Biochemist: The target is an alpha/beta fold hydrolase from Salinibacter altiplanensis: MIDSVQARQKRLLQAVRTAPDSAAIVEQVRSMLKKQGLPEGPAQSQVEKVTSPWARFFVRYDPAPTLRQVDVPVLALYGSTDLQVPPEQNADPMREALRTCPSDDVTVRVMDGLNHLFQPAETGLPTQYAQIDTTMAPRALEAVSSWIQERTAAE

The starting nanobody, numbered sequentially along its chain: QVQLQESGGGLVQTGGSLRLSCKASGRYESILDMAWSRQAPGKQREFVASIDVKSGRTYYSGSVKGRFTVSRDNAKETVYLQMNDLKPEDSAVYYCAALSLTIIGGDREYRLYWGRGTQVTVSS

Predicted complex (target, then binder):
């Protein structure tokens, strides 16, 4: 049996997303990390990172209801290896936004090869965050800067 | 970048017809869908009709189905809204919109574009 790194990461994020409370999350995540062979110390550190109240909120957040209420310019950035972004190969969510979003200036950019922290990574696994020695990739910073400059430039 | 220019609005009597046009300039090949929406004074903008420009598949709101027809002419980079059997409640500013997808340095960028609108007024 082959259990890809991406498949395990997807199950981890789904467990955090669907757990009924923090204690359930901690136990489920700990069990999954032990199955991956992570030593006890790093496993405990990773459990604390992915089970924090802020991490749980972030994983469970669905921006679509918020976009329906927004009438100002919008930029949304996602990393292509970010497991919280649905595997979206079609444009249906953007077709819904075209129909329903009050903002007339919406940009969504899926950045190739970046993880949840906008670091270059082949996977979005939280276990890789500490192993990656770069901060946010320059092209993610450039995308934000250019978007802002485009909207604040003197006409 | 995509720019949208609506035309064909005007004053028409109840029961009459109008044909709106929306010319897309720039990167027409990046457009997935084009749509028409409308906004009457004091009301929220509402969806009217859309077309998938590659397949030609169309979609309509219930309030206009059977009276309005959206179509495209890809060679002219233009979509149309044929409005028949017009009623006073169809009076609004009609906006053209486009959903584009472009590849920028390997990234996928979805963007909504909107025109500035054309006024349609249906008199009794």
């Amino acid at each position: 049996m082959i259990d890809s790194v991406q498949a395990r990461q997807k199950r981890l994020l789904q467990a955090v997303r669907t757990a009924p409370d923090s204690a359930a999350i901690v136990e489920q995540v700990r069990s999954m990390l032990k199955k991956q062979g992570l030593p006890e110390g790093p496993a405990q550190s990773q459990v604390e990172k992915v089970t924090s109240p802020w991490a749980r909120f972030f994983v469970r957040y669905d921006p679509a209801p918020t976009l329906r209420q927004v009438d100002v310019p919008v930029l949304a950035l996602y990393g292509s290896t970010d497991l919280q972004v649905p595997p979206e190969q079609n444009a249906d969510p953007m077709r819904e936004a075209l129909r329903t979003c009050p903002s007339d200036d919406v940009t969504v950019r899926v950045m190739d090869g970046l993880n949840h922290l906008f670091q270059p990574a082949e996977t979005g696994l939280p276990t890789q965050y500490a192993q990656i020695d770069t901060t946010m990739a320059p092209r993610a910073l450039e995308a934000v800067s250019s978007w802002i400059q485009e909207r604040t430039a003197a006409e | 970048q995509v720019q949208l220019q609506e035309s064909g609005g005007g004053l028409v009597q109840t029961g009459g017809s109008l044909r709106l046009s929306c010319k897309a300039s720039g990167r027409y090949e990046s457009i997935l869908d084009m749509a028409w929406s409308r906004q009457a004074p004091g009301k929220q903008r509402e969806f009217v009709a859309s077309i998938d420009v590659k397949s030609g598949r169309t979609y309509y709101s219930g309030s206009v189905k059977g009276r309005f027809t959206v179509s495209r002419d890809n060679a002219k980079e233009t979509v149309y809204l044929q409005m028949n059997d017009l009623k006073p409640e169809d009076s609004a500013v009609y906006y053209c919109a486009a959903l584009s997808l472009t590849i920028i340095g390997g990234d996928r960028e979805y963007r909504l574009y909107w025109g500035r609108g054309t006024q349609v007024t249906v008199s009794s």

Structural biologist: Every structure here is computed, and every verdict on binding is a prediction from a modelled interface, not a measurement.

Biochemist: The binder's S100, in CDR3, has no persistent contact with the target. Would S100R be a step backward?

Structural biologist: No, a predicted step forward, and it becomes the incumbent. The arginine finds no steady partner either. Elsewhere, binder R45 gains a hydrogen bond to the target's S103 backbone and binder W114 settles against target L98, while binder L99 leaves target R95. Any benefit seems indirect.

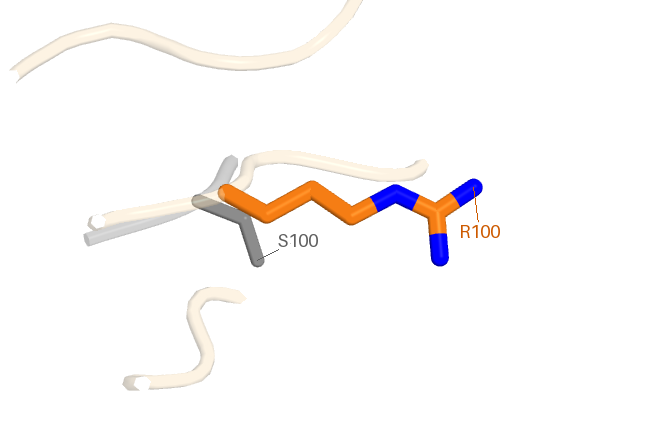
S100R, with the old side chain gray and the new one orange; target residues, blue in these close-ups, are too distant to appear. The close-ups each come from a single predicted structure, whose polar contacts are dashed; the text goes by what most predictions agree on, which may be fewer bonds.

Biochemist: Binder D107, in CDR3, forms salt bridges with target R109 and R139, rests against R109 and M111, and hydrogen-bonds to the D112 backbone. Does D107W make the association less stable?

Structural biologist: Yes, far less stable in the prediction. No reliable bound arrangement emerges. A bulky, neutral ring is probably a poor substitute for a small carboxylate between arginines.

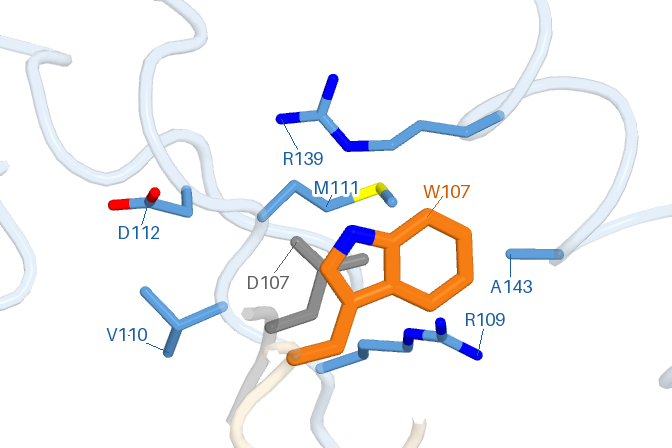
D107W laid onto the incumbent's pose, near target R109, M111, D112 and R139.

Biochemist: Binder Y59, in CDR2, only grazes target R99. How does Y59R change binding?

Structural biologist: It boosts predicted binding, and we carry it forward. R59 forms a salt bridge with E96 on a target helix, a plausible source of the gain. The pose also shifts, with binder D33 switching its salt bridge from target R95 to R99, so the new charge pair may not be the whole explanation.

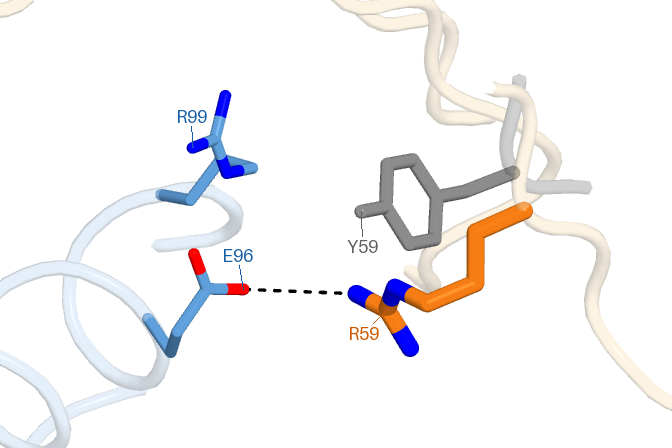
Y59R beside target E96 and R99.

Biochemist: Back to binder D107, still paired with target R109 and R139. Would D107P set us back?

Structural biologist: Yes, predicted binding worsens sharply, and the complex has no dependable pose. Proline constrains the loop, but like tryptophan it also removes the negative charge, which may be the common cause.

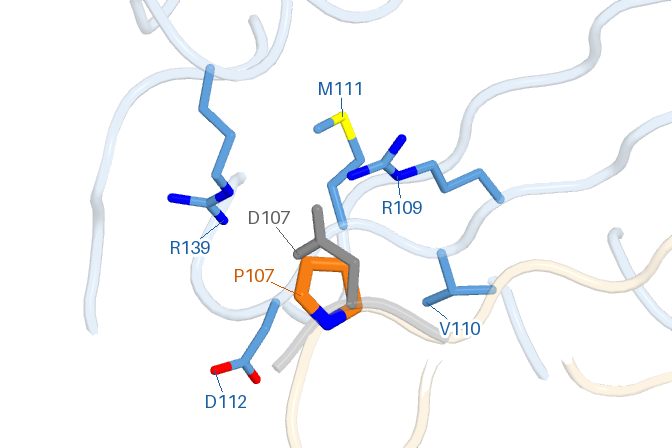
D107P laid onto the incumbent's pose, near target R109, M111, D112 and R139.

Biochemist: Binder D33, in CDR1, now has that salt bridge to target R99. Does D33S destabilize the complex?

Structural biologist: Yes, the modelled association becomes much less stable. Serine hardly reaches R99, and binder W114 loses its hydrogen bond to that residue's backbone. The target arginine appears to need an acidic partner here.

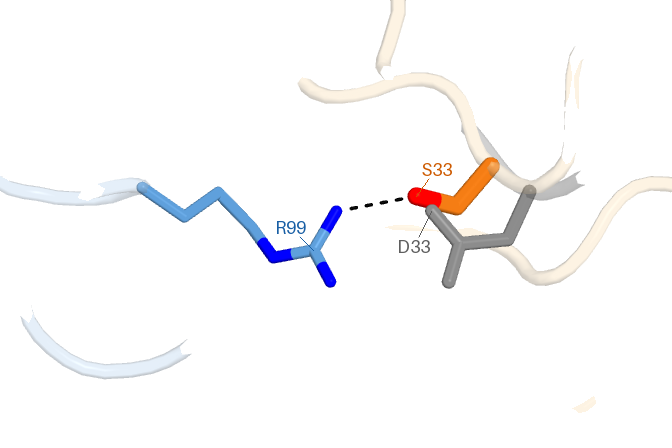
D33S beside target R99.

Biochemist: Binder R108, in CDR3, lies against target V110, and their backbones hydrogen-bond. What does R108E do?

Structural biologist: It erodes predicted binding. The backbone bond survives, but the packing goes. Arginine's long aliphatic stem may cover the valine better than glutamate can, though the charge reversal could matter too.

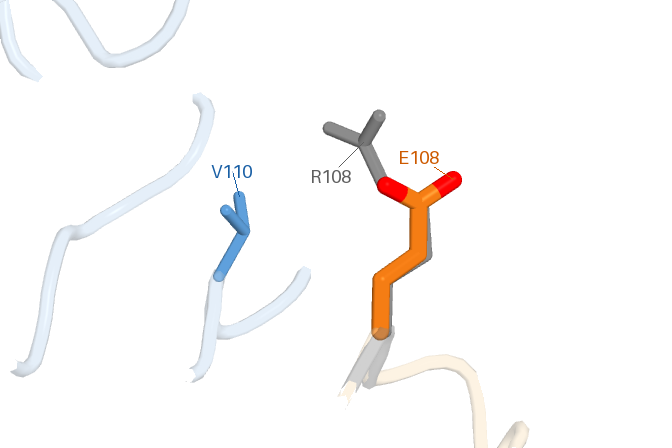
R108E beside target V110.

Biochemist: Binder Y110, also in CDR3, leans on target R95 and pairs backbones with V108. Would Y110F be a step backward?

Structural biologist: No, the prediction is more like standing still, so the incumbent stays. Phenylalanine preserves those interactions and also packs against V108. The hydroxyl looks dispensable.

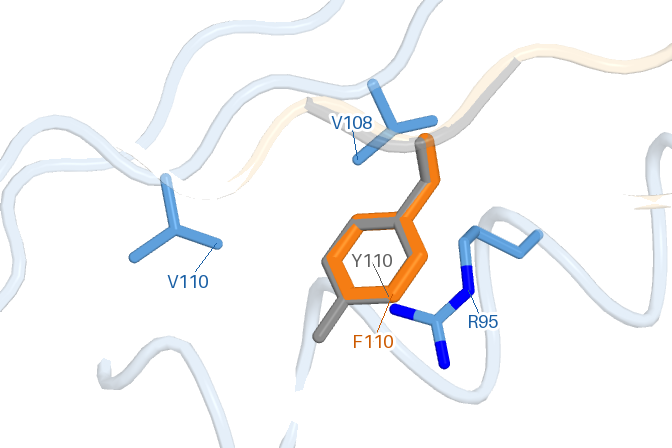
Y110F among target R95, V108 and V110.

Biochemist: Binder L112, late in CDR3, nestles against target L98 and V106 and shares a backbone hydrogen bond with V106. Does L112V weaken the association?

Structural biologist: Yes, it is predicted to be less stable. Valine keeps the backbone bond but loses the packing, and binder W114 loses contacts with target R99 and V106. In this arrangement, the shorter side chain seems to give up hydrophobic contact without compensation.

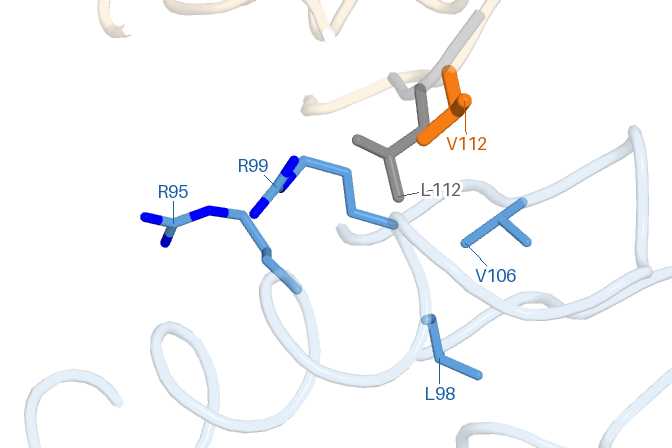
L112V near target R95, L98, R99 and V106.

Biochemist: Binder E109, in CDR3, touches target T107 and R109 and forms a salt bridge with the latter. How does E109G affect binding?

Structural biologist: It severely erodes predicted binding, leaving no trustworthy pose. Glycine removes the charge and the packing, and it may also loosen the stretch that pairs with the target's strand.

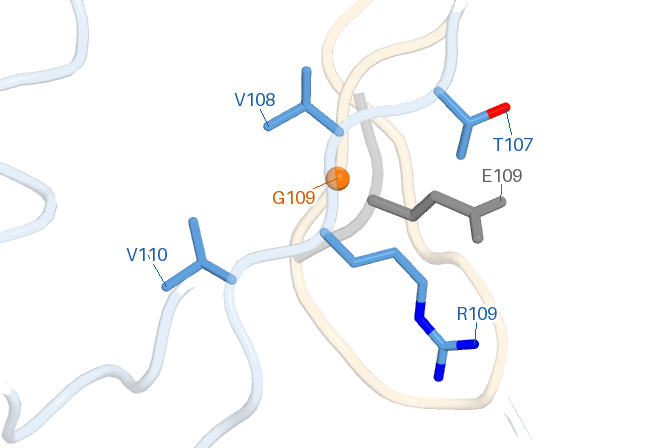
E109G near target T107, V108, R109 and V110.

Biochemist: Binder L112 again, with its packing on target L98 and V106 and its backbone bond. Would L112P be a step backward?

Structural biologist: No, a step forward in the prediction, and it is the new incumbent. Proline has no amide hydrogen to donate; the backbone bond disappears, and the ring only brushes target R99, D104 and V106. But the binder's framework engages: Q44 hydrogen-bonds to target D71 and touches P102, and R45 forms a salt bridge with target D104. Those gains, absent with valine, may outweigh the local losses.

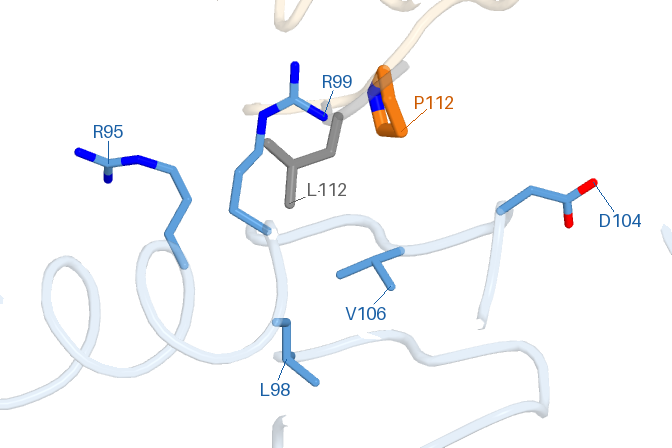
L112P near target L98, R99, D104 and V106.

Biochemist: Binder D107 retains its salt bridges to target R109 and R139. Does D107Q make the association less stable?

Structural biologist: Yes, the computed loss is large. Glutamine merely skims target R109 through D112, the salt bridges vanish, and binder I104 comes off target R109. Since a polar amide fares badly alongside tryptophan and proline, the negative charge is probably what counts.

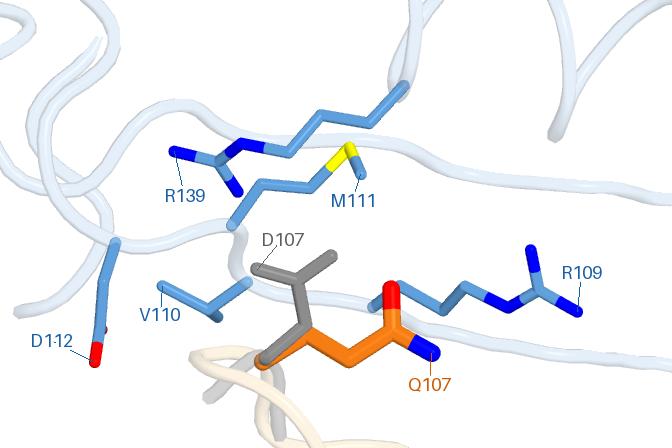
D107Q near target R109, M111, D112 and R139.

Biochemist: Binder L99, in CDR3, sits against target R95 and R99. What does L99S do to binding?

Structural biologist: It cuts predicted binding steeply. Serine scarcely meets R95, and although binder L32 and D33 pick up contacts there, they don't make up the loss. Leucine likely supplies a nonpolar surface for the arginines' stems.

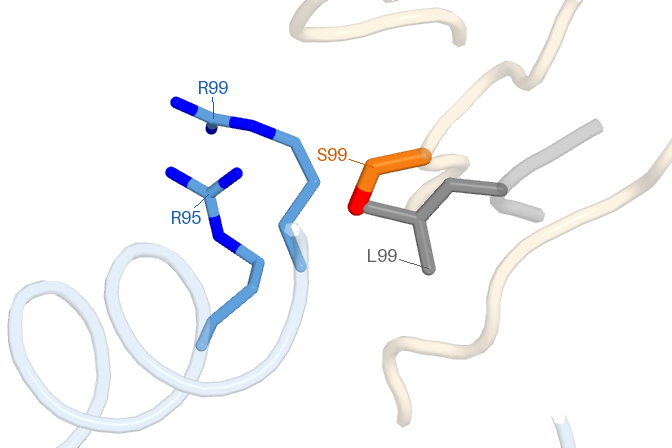
L99S beside target R95 and R99.

Biochemist: Binder D33 both packs against target R99 and pairs with its charge. Would D33E cost us ground?

Structural biologist: No, predicted binding hardly moves, and we keep aspartate. Glutamate maintains the packing and the salt bridge. Taken with serine, that suggests charge matters more here than exact length.

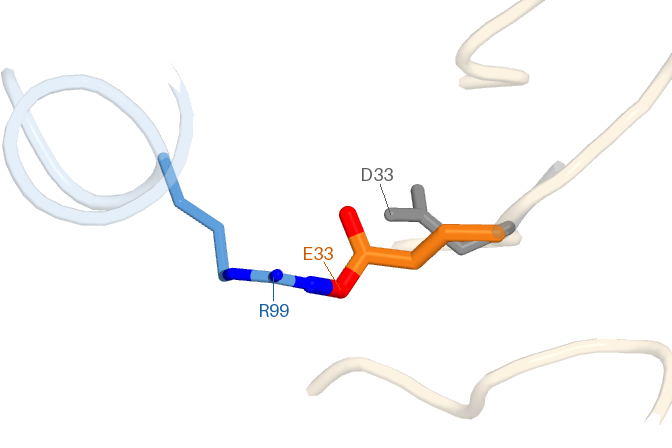
D33E beside target R99.

Biochemist: Binder R111, in CDR3, makes only glancing contact with target V106 and T107. Does R111T destabilize the association?

Structural biologist: Yes, greatly, according to the prediction. Threonine just brushes V106, so local contacts explain little. However, binder Q44 and R45 lose their links to target D71, P102 and D104. The arginine may indirectly support the arrangement that allows them.

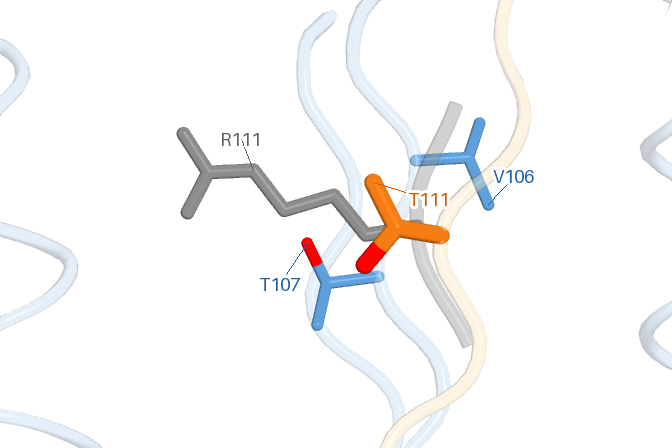
R111T beside target V106 and T107.

Biochemist: Binder R57, in CDR2, has a salt bridge to target E96. How does R57H change binding?

Structural biologist: It leaves predicted binding essentially as is, and the incumbent stands. Histidine makes no lasting contact, but binder R59 still pairs with E96, which may make R57 redundant.

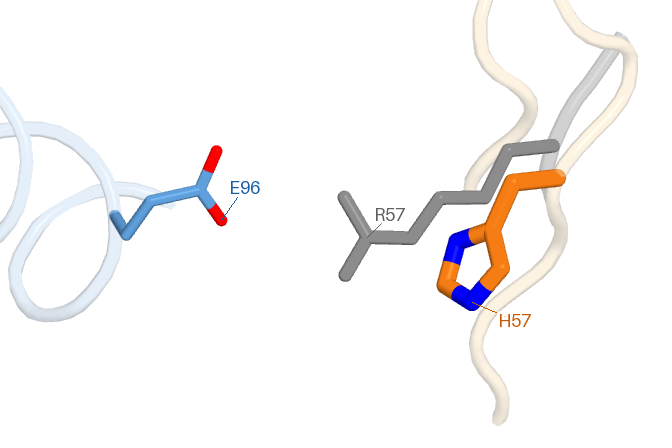
R57H near target E96.

Biochemist: Binder A35, in CDR1, is only just in touch with target R99. Would A35G be a step backward?

Structural biologist: Yes, modelled binding worsens. Glycine has no steady contact, and the Q44 and R45 links from the binder's framework to target D71, P102 and D104 disappear again, despite new CDR3 contacts with target V106 and T107. The methyl group may help hold the binder's shape.

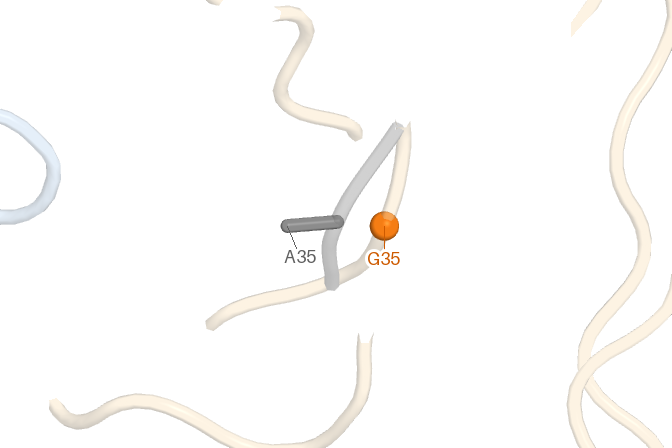
A35G, with the old binder laid onto the new pose and no target residue near enough to draw.

Biochemist: Binder I104, in CDR3, rests on target R109. Does I104V make the association less stable?

Structural biologist: No, predicted stability is about the same, so isoleucine stays. Valine reaches R109 too, suggesting that either branched hydrophobic side chain suffices.

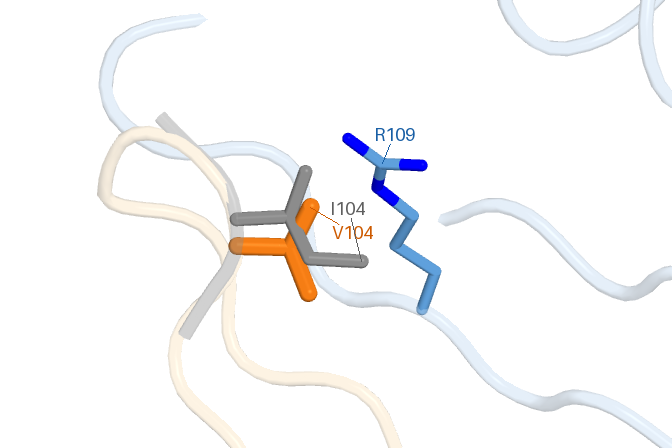
I104V beside target R109.

Biochemist: Which design is best overall?

Structural biologist: The one carrying Y59R+S100R+L112P, with a confidently modelled interface and far better predicted binding than the start: QVQLQESGGGLVQTGGSLRLSCKASGRYESILDMAWSRQAPGKQREFVASIDVKSGRTRYSGSVKGRFTVSRDNAKETVYLQMNDLKPEDSAVYYCAALRLTIIGGDREYRPYWGRGTQVTVSS

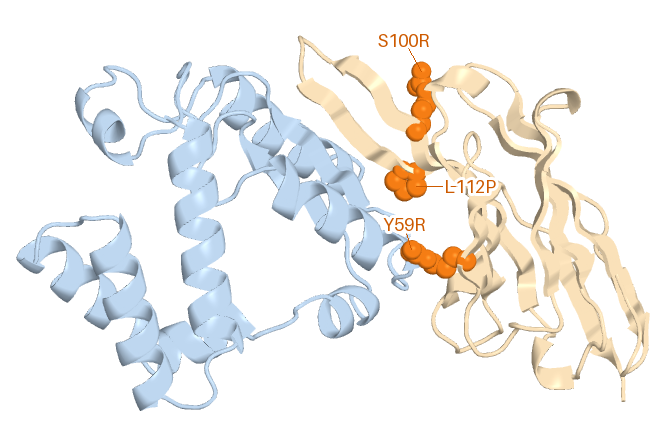
The final complex, with the target pale blue, the binder pale orange, and the side chains at Y59R, S100R and L112P as orange spheres.

Biochemist: So what does this target want from a binder?

Structural biologist: The predictions favor acids facing its arginines: binder D107 for target R109 and R139, binder E109 for target R109, and aspartate or glutamate at binder 33 for target R99. Target E96 suits a basic partner, with binder R59 apparently enough.

They also favor backbone pairing of binder 108 and 110 with the target strand at V110 and V108, with arginine preferred to glutamate at binder 108. For packing, they support leucine at binder 99, tyrosine or phenylalanine at 110, and isoleucine or valine at 104. Proline at binder 112 seems useful because framework Q44 and R45 then engage the target's loops, and binder R100 helps without an evident partner.

Avoid neutralizing those acids, putting a small polar residue at binder 99, or trimming binder R111 and A35, which seem to matter more than their faint contacts suggest.